Client: My target is a Tll0287-like domain-containing protein from Thermosynechococcus: MVRIFLMALLMASLWIQASPPTLASVNPDELGKVVTAIEQLDQMRIGLASTLEGGTGEPTLDTFKAVCAPVGKQAKEIAAANGWQVRQVALKYRNPNHAPRTALEVQAFNQFDNNRQLQAFWQTDNEGVHYFRRIDVQASCLACHGAKNRRPAFIQEKYPSDRAYGFRVGDLRGIYAVTIPQIQQALQTSP

The starting nanobody is: EVKLVESGGGLVQPGGSLRLSCAASGRTSDIDLIGWYRQTPGKQRDLVAGIDSQGSTNYGDSVKGRFTISRDNTKNTVYLQMNSLKPEDTAVYYCAALVDGPHGFSVRAYWGQGTQVTVSS

Structure prediction before any mutation:
């Protein structure tokens, strides 16, 4: 009886150890959560920006706090809640921290520019799963991102090196770049 | 089209210094952002340092305070001064130029062939 129980336990533990995660694997549930979170974030951006179209007078710092800043805050909360890296990336950035940080981000930007119908895609590497989603300029965005000399006064004061102007409706403003780290994928395969 | 030629890589002891150069030629007036990325085997190319057309700089977290990017517009050359080098700085260093696409809001990347930096421990 004791030998039969030991063999059964050894067989069970061998099965548990037989399937380590691969570096190229994608967890479709976690990628689906990324897609949902980024689409909700972008709808928040669009909804907040749309309030600028009916406004009178020049946008102020209070306008920025109500319309622009909440999107960046929400992106950070999404990242912290899920263990993701979430970035907004742009070539014509207002904040230099939004400049491309990886060759992959640069390549993603090029792919969206070369195919204007491409809305989002993902790929994997040894560092994890990467999700990219385009951000296009809408008419409401031109209050702060239109002609250089029509930018709000607080933008000109606060961002003297600002490059985020001269956009037209439909231009590629930037991308969302989300990374699901490799270590997080390994943890999902560890019960 | 932009052509980039790197120089200045080599072997150095920990704590040492190197200065990389990237000479740009061709349509250099279209460059929005130019700088350095590095790659170790099995990883993507990560930003080391960049400088934009207005002189604003950006650094990777692991090199901030140790590396300095600068530009000489009269020579179309970008420099990377690397101080206090560590074994984890060992990589192939690529110069990259990011250029506005046809609508001024797209990006094309031009890459040099890379220069090896090795910091022996």
């Amino acid at each position: 009886m004791v030998r039969i129980f030991l063999m059964a336990l050894l067989m069970a533990s061998l099965w548990i150890q037989a399937s380590p995660p691969t570096l190229a694997s994608v967890n479709p549930d976690e990628l689906g959560k990324v897609v949902t979170a980024i689409e909700q974030l972008d709808q928040m951006r669009i909804g907040l920006a749309s309030t600028l179209e009916g406004g009178t007078g020049e946008p102020t710092l209070d306008t920025f706090k109500a319309v622009c800043a909440p999107v960046g805050k929400q992106a950070k909360e999404i990242a912290a809640a899920n263990g993701w890296q979430v970035r907004q990336v742009a070539l014509k950035y207002r904040n230099p921290n939004h400049a491309p940080r990886t060759a992959l981000e640069v390549q993603a930007f090029n792919q969206f520019d070369n195919n204007r119908q491409l809305q989002a895609f993902w790929q994997t590497d040894n560092e994890g799963v990467h999700y990219f989603r385009r951000i296009d300029v809408q008419a409401s965005c031109l209050a702060c991102h239109g002609a250089k000399n029509r930018r709000p006064a607080f933008i000109q004061e606060k961002y003297p090196s600002d490059r985020a102007y001269g956009f037209r409706v439909g231009d590629l403003r930037g991308i969302y770049a989300v990374t699901i780290p490799q270590i997080q994928q390994a943890l999902q395969t560890s019960p | 089209e932009v052509k980039l030629v790197e120089s200045g890589g080599g072997l150095v002891q920990p704590g040492g210094s190197l200065r990389l150069s990237c000479a740009a030629s061709g349509r250099t007036s279209d460059i929005d952002l130019i700088g350095w990325y590095r790659q170790t085997p099995g990883k993507q190319r990560d930003l080391v340092a960049g400088i934009d057309s207005q002189g604003s700089t950006n650094y990777g977290d692991s090199v901030k305070g140790r590396f300095t990017i600068s530009r000489d517009n009269t020579k179309n050359t970008v420099y990377l001064q690397m101080n206090s080098l560590k074994p984890e700085d060992t990589a192939v260093y690529y110069c990259a130029a990011l250029v506005d696409g046809p609508h001024g809001f797209s990006v094309r990347a031009y890459w040099g062939q890379g220069t090896q930096v090795t910091v022996s421990s």

Where does it sit?

Consultant: Its CDR1 and CDR2 loops meet target loops around Tyr93 and Arg163. CDR3 reaches target Leu91, Lys92 and the helix carrying Asp113, while the framework lies along target residues 100–104. Numbering is sequential along each chain, not an antibody scheme. All structures and outcomes here are computed, not measured.

Client: The first round is Asp100→Glu/His103→Val, in CDR3. Asp100 forms a salt bridge with target Lys92, and His103 grazes target Arg116. Is affinity gained or lost?

Consultant: Predicted affinity rises, so this becomes the baseline, the design that further swaps build on. Glu100 only brushes target Leu91 and Lys92. Val103 rests against target Asp113 and Arg116, its backbone hydrogen-bonding to the former. That may outweigh the lost bridge, but neither swap can be credited alone.

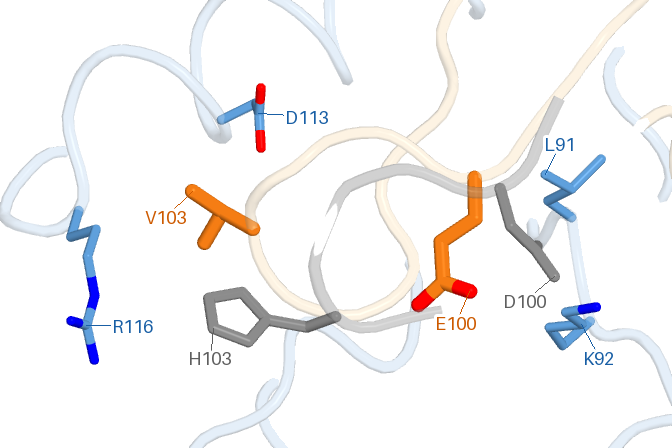
Asp100→Glu/His103→Val, old side chains gray and new ones orange, with target Leu91, Lys92, Asp113 and Arg116 in blue. These views use one predicted model apiece and draw its polar contacts as dashes; only those that persist from model to model count as bonds in the text.

Client: CDR3's Arg108 lightly touches target Asn110 and Asp113. Does Arg108→Phe favor binding?

Consultant: It strongly disfavors predicted binding, and no reliable pose emerges. An aromatic ring probably suits this polar, acidic patch poorly.

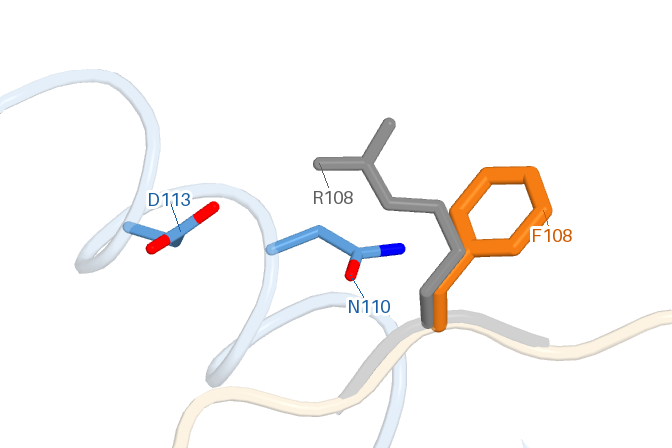
Arg108→Phe beside target Asn110 and Asp113.

Client: In CDR2, Asp52 hydrogen-bonds to target Tyr93 and lies against it and target Arg163; Tyr59 has no consistent contact. Does Asp52→Gly/Tyr59→Phe change the hold?

Consultant: Yes, the modelled hold is far weaker, with no dependable placement. Losing the aspartate's contacts is a plausible cause, though the swaps aren't separated.

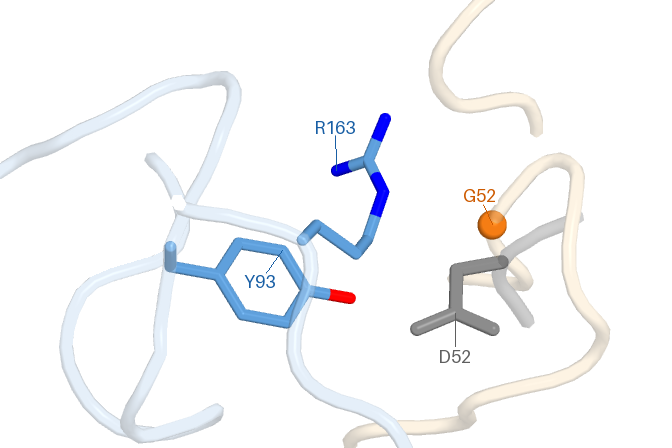
Asp52→Gly with target Tyr93 and Arg163.

Client: Is replacing that same aspartate alone, Asp52→Arg, worse than the baseline?

Consultant: Yes, it is predicted to be far worse, and the pose is uncertain. A long, positive side chain may crowd the site and repel target Arg163.

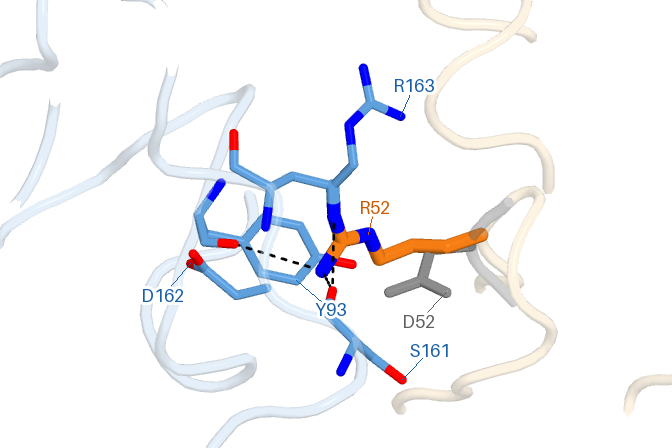
Asp52→Arg with target Tyr93, Ser161, Asp162 and Arg163.

Client: CDR1's Leu33 skims target Leu91, Tyr93 and Ala99. Does Leu33→Glu gain or lose affinity?

Consultant: Computed affinity drops sharply, leaving no convincing complex. Burying a charge beside that largely hydrophobic patch is probably costly.

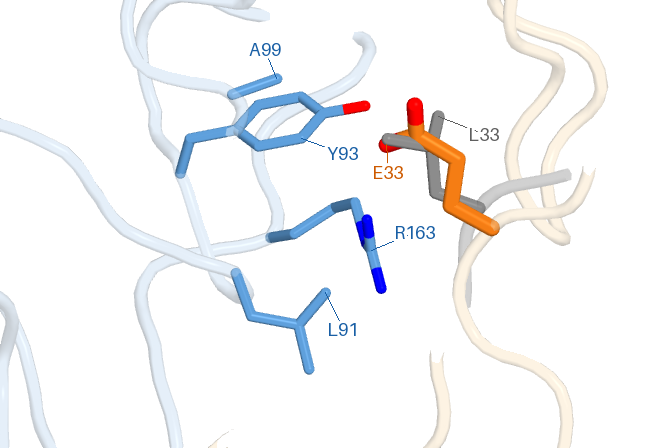
Leu33→Glu with target Leu91, Tyr93, Ala99 and Arg163.

Client: Does the uncharged Leu33→Gln favor binding at that patch?

Consultant: It heavily disfavors modelled binding, again without a settled pose. Charge alone seems an incomplete explanation; leucine's hydrophobicity or shape may matter.

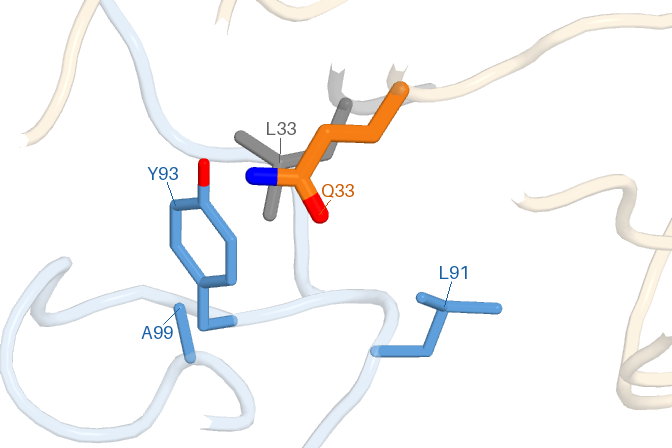
Leu33→Gln with target Leu91, Tyr93 and Ala99.

Client: CDR3's Ser106 sits against target Asp113 and hydrogen-bonds to it. Does Ser106→Glu hold on differently?

Consultant: Yes, it is expected to lose much of its hold, and its placement is unclear. The glutamate likely repels target Asp113.

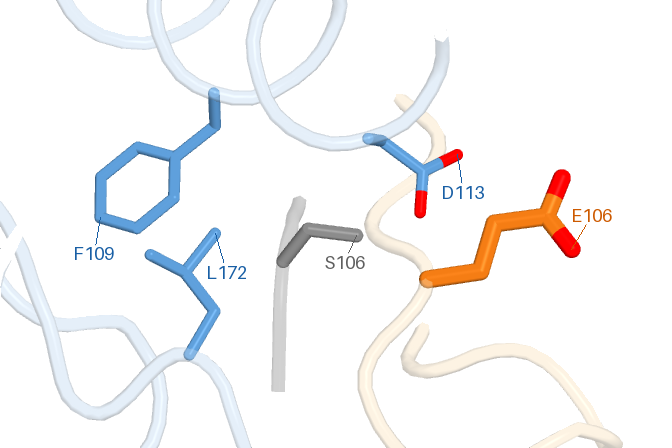
Ser106→Glu, overlaid on the earlier pose, with target Phe109, Asp113 and Leu172.

Client: Leu33→Lys/Ala109→Val changes that CDR1 leucine and a CDR3 alanine grazing target Val106. Is it worse?

Consultant: Yes, far worse in the prediction, with no trustworthy pose. That fits position 33 needing a nonpolar residue, although the valine may contribute.

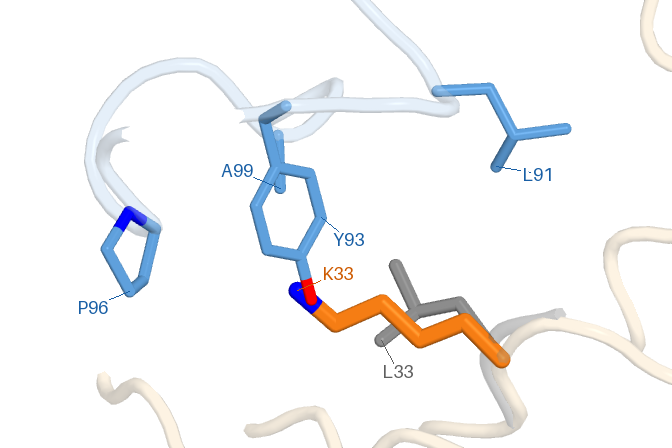
Leu33→Lys, overlaid on the earlier pose, with target Leu91, Tyr93, Pro96 and Ala99.

Client: CDR3's Phe105 lies against target Lys92, Gly166, Phe167 and Asp171. What does Phe105→Tyr do to affinity?

Consultant: Predicted affinity falls, and the new contacts can't be placed reliably. There may be too little room for the added hydroxyl.

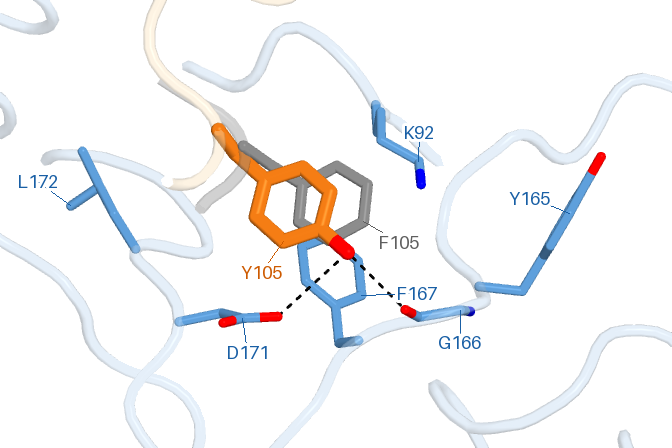
Phe105→Tyr with target Lys92, Gly166, Phe167 and Asp171.

Client: Does Tyr59→Trp/Val99→Ile favor binding? Tyr59 lacks a steady partner, and CDR3's Val99 just reaches target Leu91.

Consultant: Predicted binding is about the same, so the first round's baseline stays. Trp59 finds no steady partner either, and Ile99 still only brushes target Leu91, which may explain the tolerance. Elsewhere, binder Asp61 gains a salt bridge to target Arg101, while binder Asn58 loses its hydrogen bond to target Pro96.

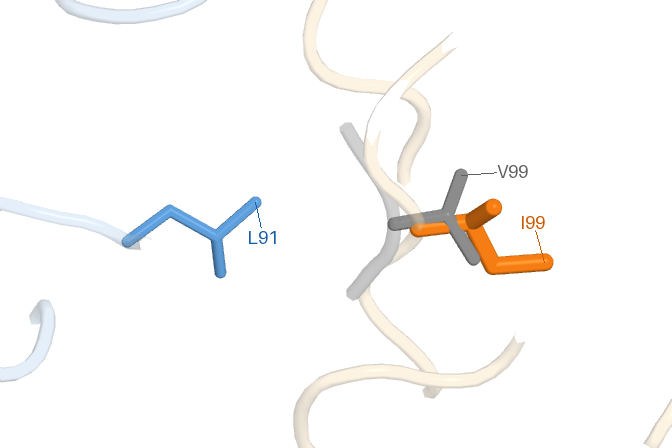
Val99→Ile beside target Leu91.

Client: In the baseline, CDR2's Asn58 makes that hydrogen bond, to the backbone of target Pro96. Does Asn58→Ile alter the hold?

Consultant: Yes, it is predicted to hold on far better, and becomes the baseline. Ile58 nestles against target Tyr93 and Pro96. Covering those rings with a hydrophobic side chain is probably worth more than the hydrogen bond.

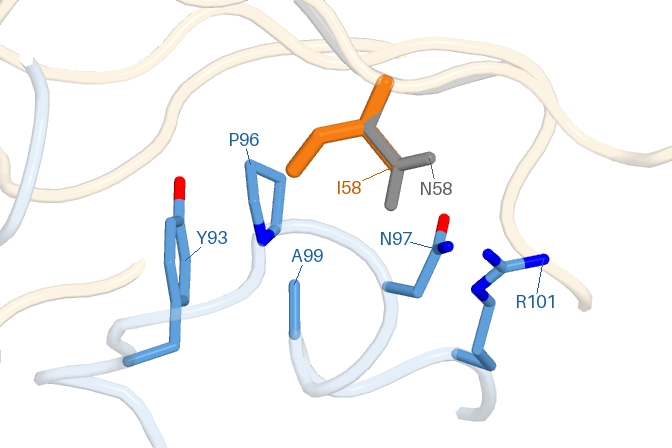
Asn58→Ile with target Tyr93, Pro96, Asn97, Ala99 and Arg101.

Client: CDR1's Asp32 contacts target Leu91 and Arg163, forming a salt bridge with the latter. Is Asp32→Tyr worse?

Consultant: Yes, computed binding is far worse. Tyr32 lies against target Leu91, Tyr93 and Arg163, without the bridge. Binder Glu100 now pairs with target Arg163, and binder Val107 gains a backbone hydrogen bond to target Asn110. However, binder Asp52 loses its packing against target Tyr93 and Arg163, as does binder Arg45 against target Ala103. The bulky ring may displace useful contacts.

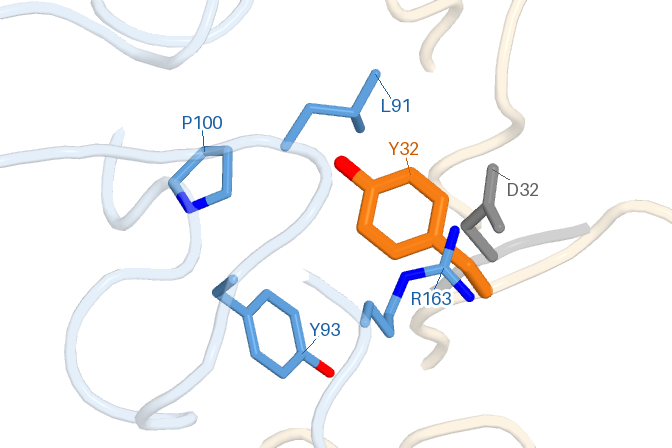
Asp32→Tyr with target Leu91, Tyr93, Pro100 and Arg163.

Client: The baseline's Asp52 still meets target Tyr93 and Arg163. Does Asp52→Leu gain or lose affinity?

Consultant: It loses a great deal of predicted affinity, with no clear pose. Leucine is similarly shaped but cannot make the hydrogen bond, suggesting that aspartate's polarity matters.

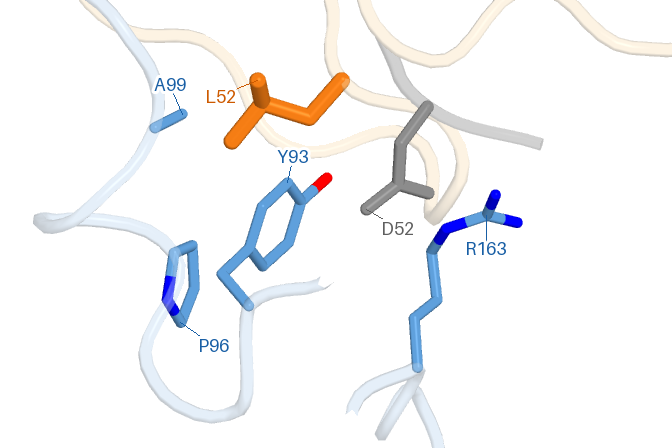
Asp52→Leu with target Tyr93, Pro96, Ala99 and Arg163.

Client: Binder Phe105 now rests against target Lys92, Phe167 and Asp171. Does Phe105→Gly favor binding?

Consultant: It favors predicted binding and joins the baseline. Gly105 only skims target Lys92, Phe109, Phe167 and Leu172. But binder Gly104 gains a backbone-to-backbone hydrogen bond with target Leu172, and binder Glu100 and Arg108 form salt bridges with target Lys92 and Asp113, respectively. Removing the ring probably lets CDR3 settle closer.

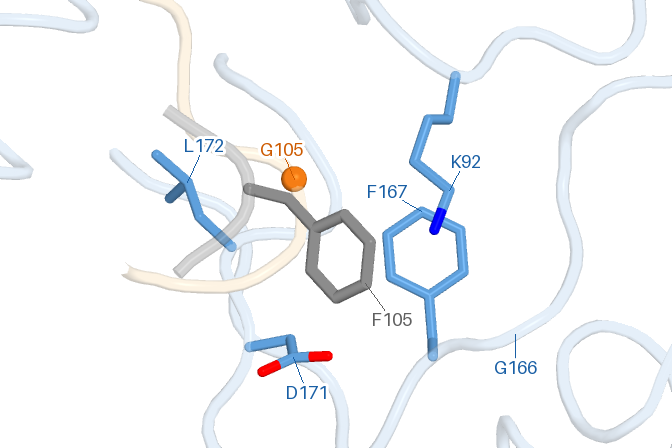
Phe105→Gly with target Lys92, Phe167, Asp171 and Leu172.

Client: Asp32 still touches target Leu91 and pairs with target Arg163, while CDR2's Gln54 leans on target Ser161 and Arg163. Does Asp32→Met/Gln54→Ser change the hold?

Consultant: Not really; the modelled hold is similar, so the baseline stays. Met32 lies along target Leu91, Lys92 and Arg163, while Ser54 only grazes the glutamine's partners. Binder Gln44 gains a hydrogen bond to target Leu104's backbone, and binder Pro102 meets target Asp113. These contacts may offset the lost salt bridge.

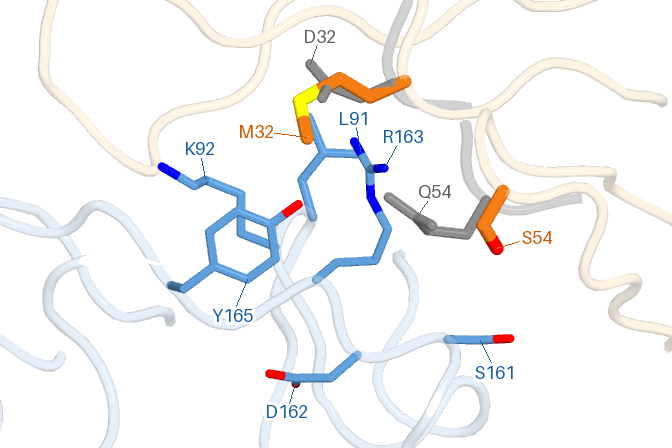
Asp32→Met/Gln54→Ser with target Leu91, Lys92, Ser161 and Arg163.

Client: Which design ranks highest overall?

Consultant: Asn58→Ile/Asp100→Glu/His103→Val/Phe105→Gly, predicted to bind far better than the start: EVKLVESGGGLVQPGGSLRLSCAASGRTSDIDLIGWYRQTPGKQRDLVAGIDSQGSTIYGDSVKGRFTISRDNTKNTVYLQMNSLKPEDTAVYYCAALVEGPVGGSVRAYWGQGTQVTVSS

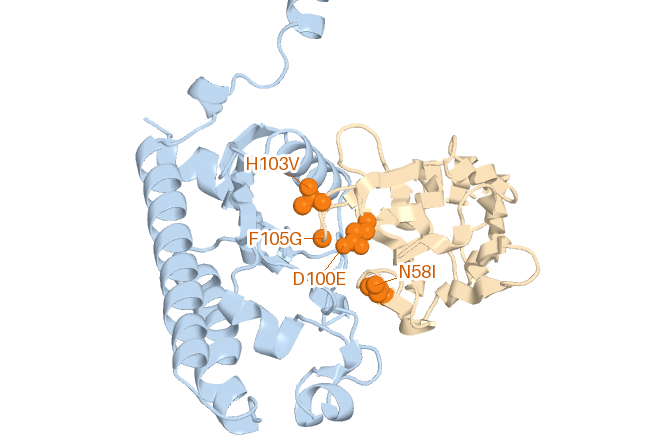
The final complex, target pale blue and binder pale orange, with side chains that differ from the start as orange spheres.

Client: What does this target want from a binder?

Consultant: Around target Tyr93, the predictions favor hydrophobic residues at binder positions 33 and 58, with a hydrogen-bonding aspartate at 52. Position 32 accepts aspartate, or flexible methionine when paired with serine at 54.

In CDR3 they favor glycine at 105, with Glu100 facing target Lys92 and Val103 against target Arg116, though those two are only judged together. Small Ser106 and positive Arg108 suit target Asp113. Binder Leu98 and Val107 cover target Leu91, and framework Tyr37, Arg45 and Leu47 hydrogen-bond to the target's backbone, but no swap probes them.

They argue against polar or charged residues at binder position 33, replacing Asp52, glutamate at 106, and aromatic rings at 32, 105 or 108. Contact alone is a poor guide: the binder's lightly touching Leu33 appears important, while its well-packed Phe105 is better removed.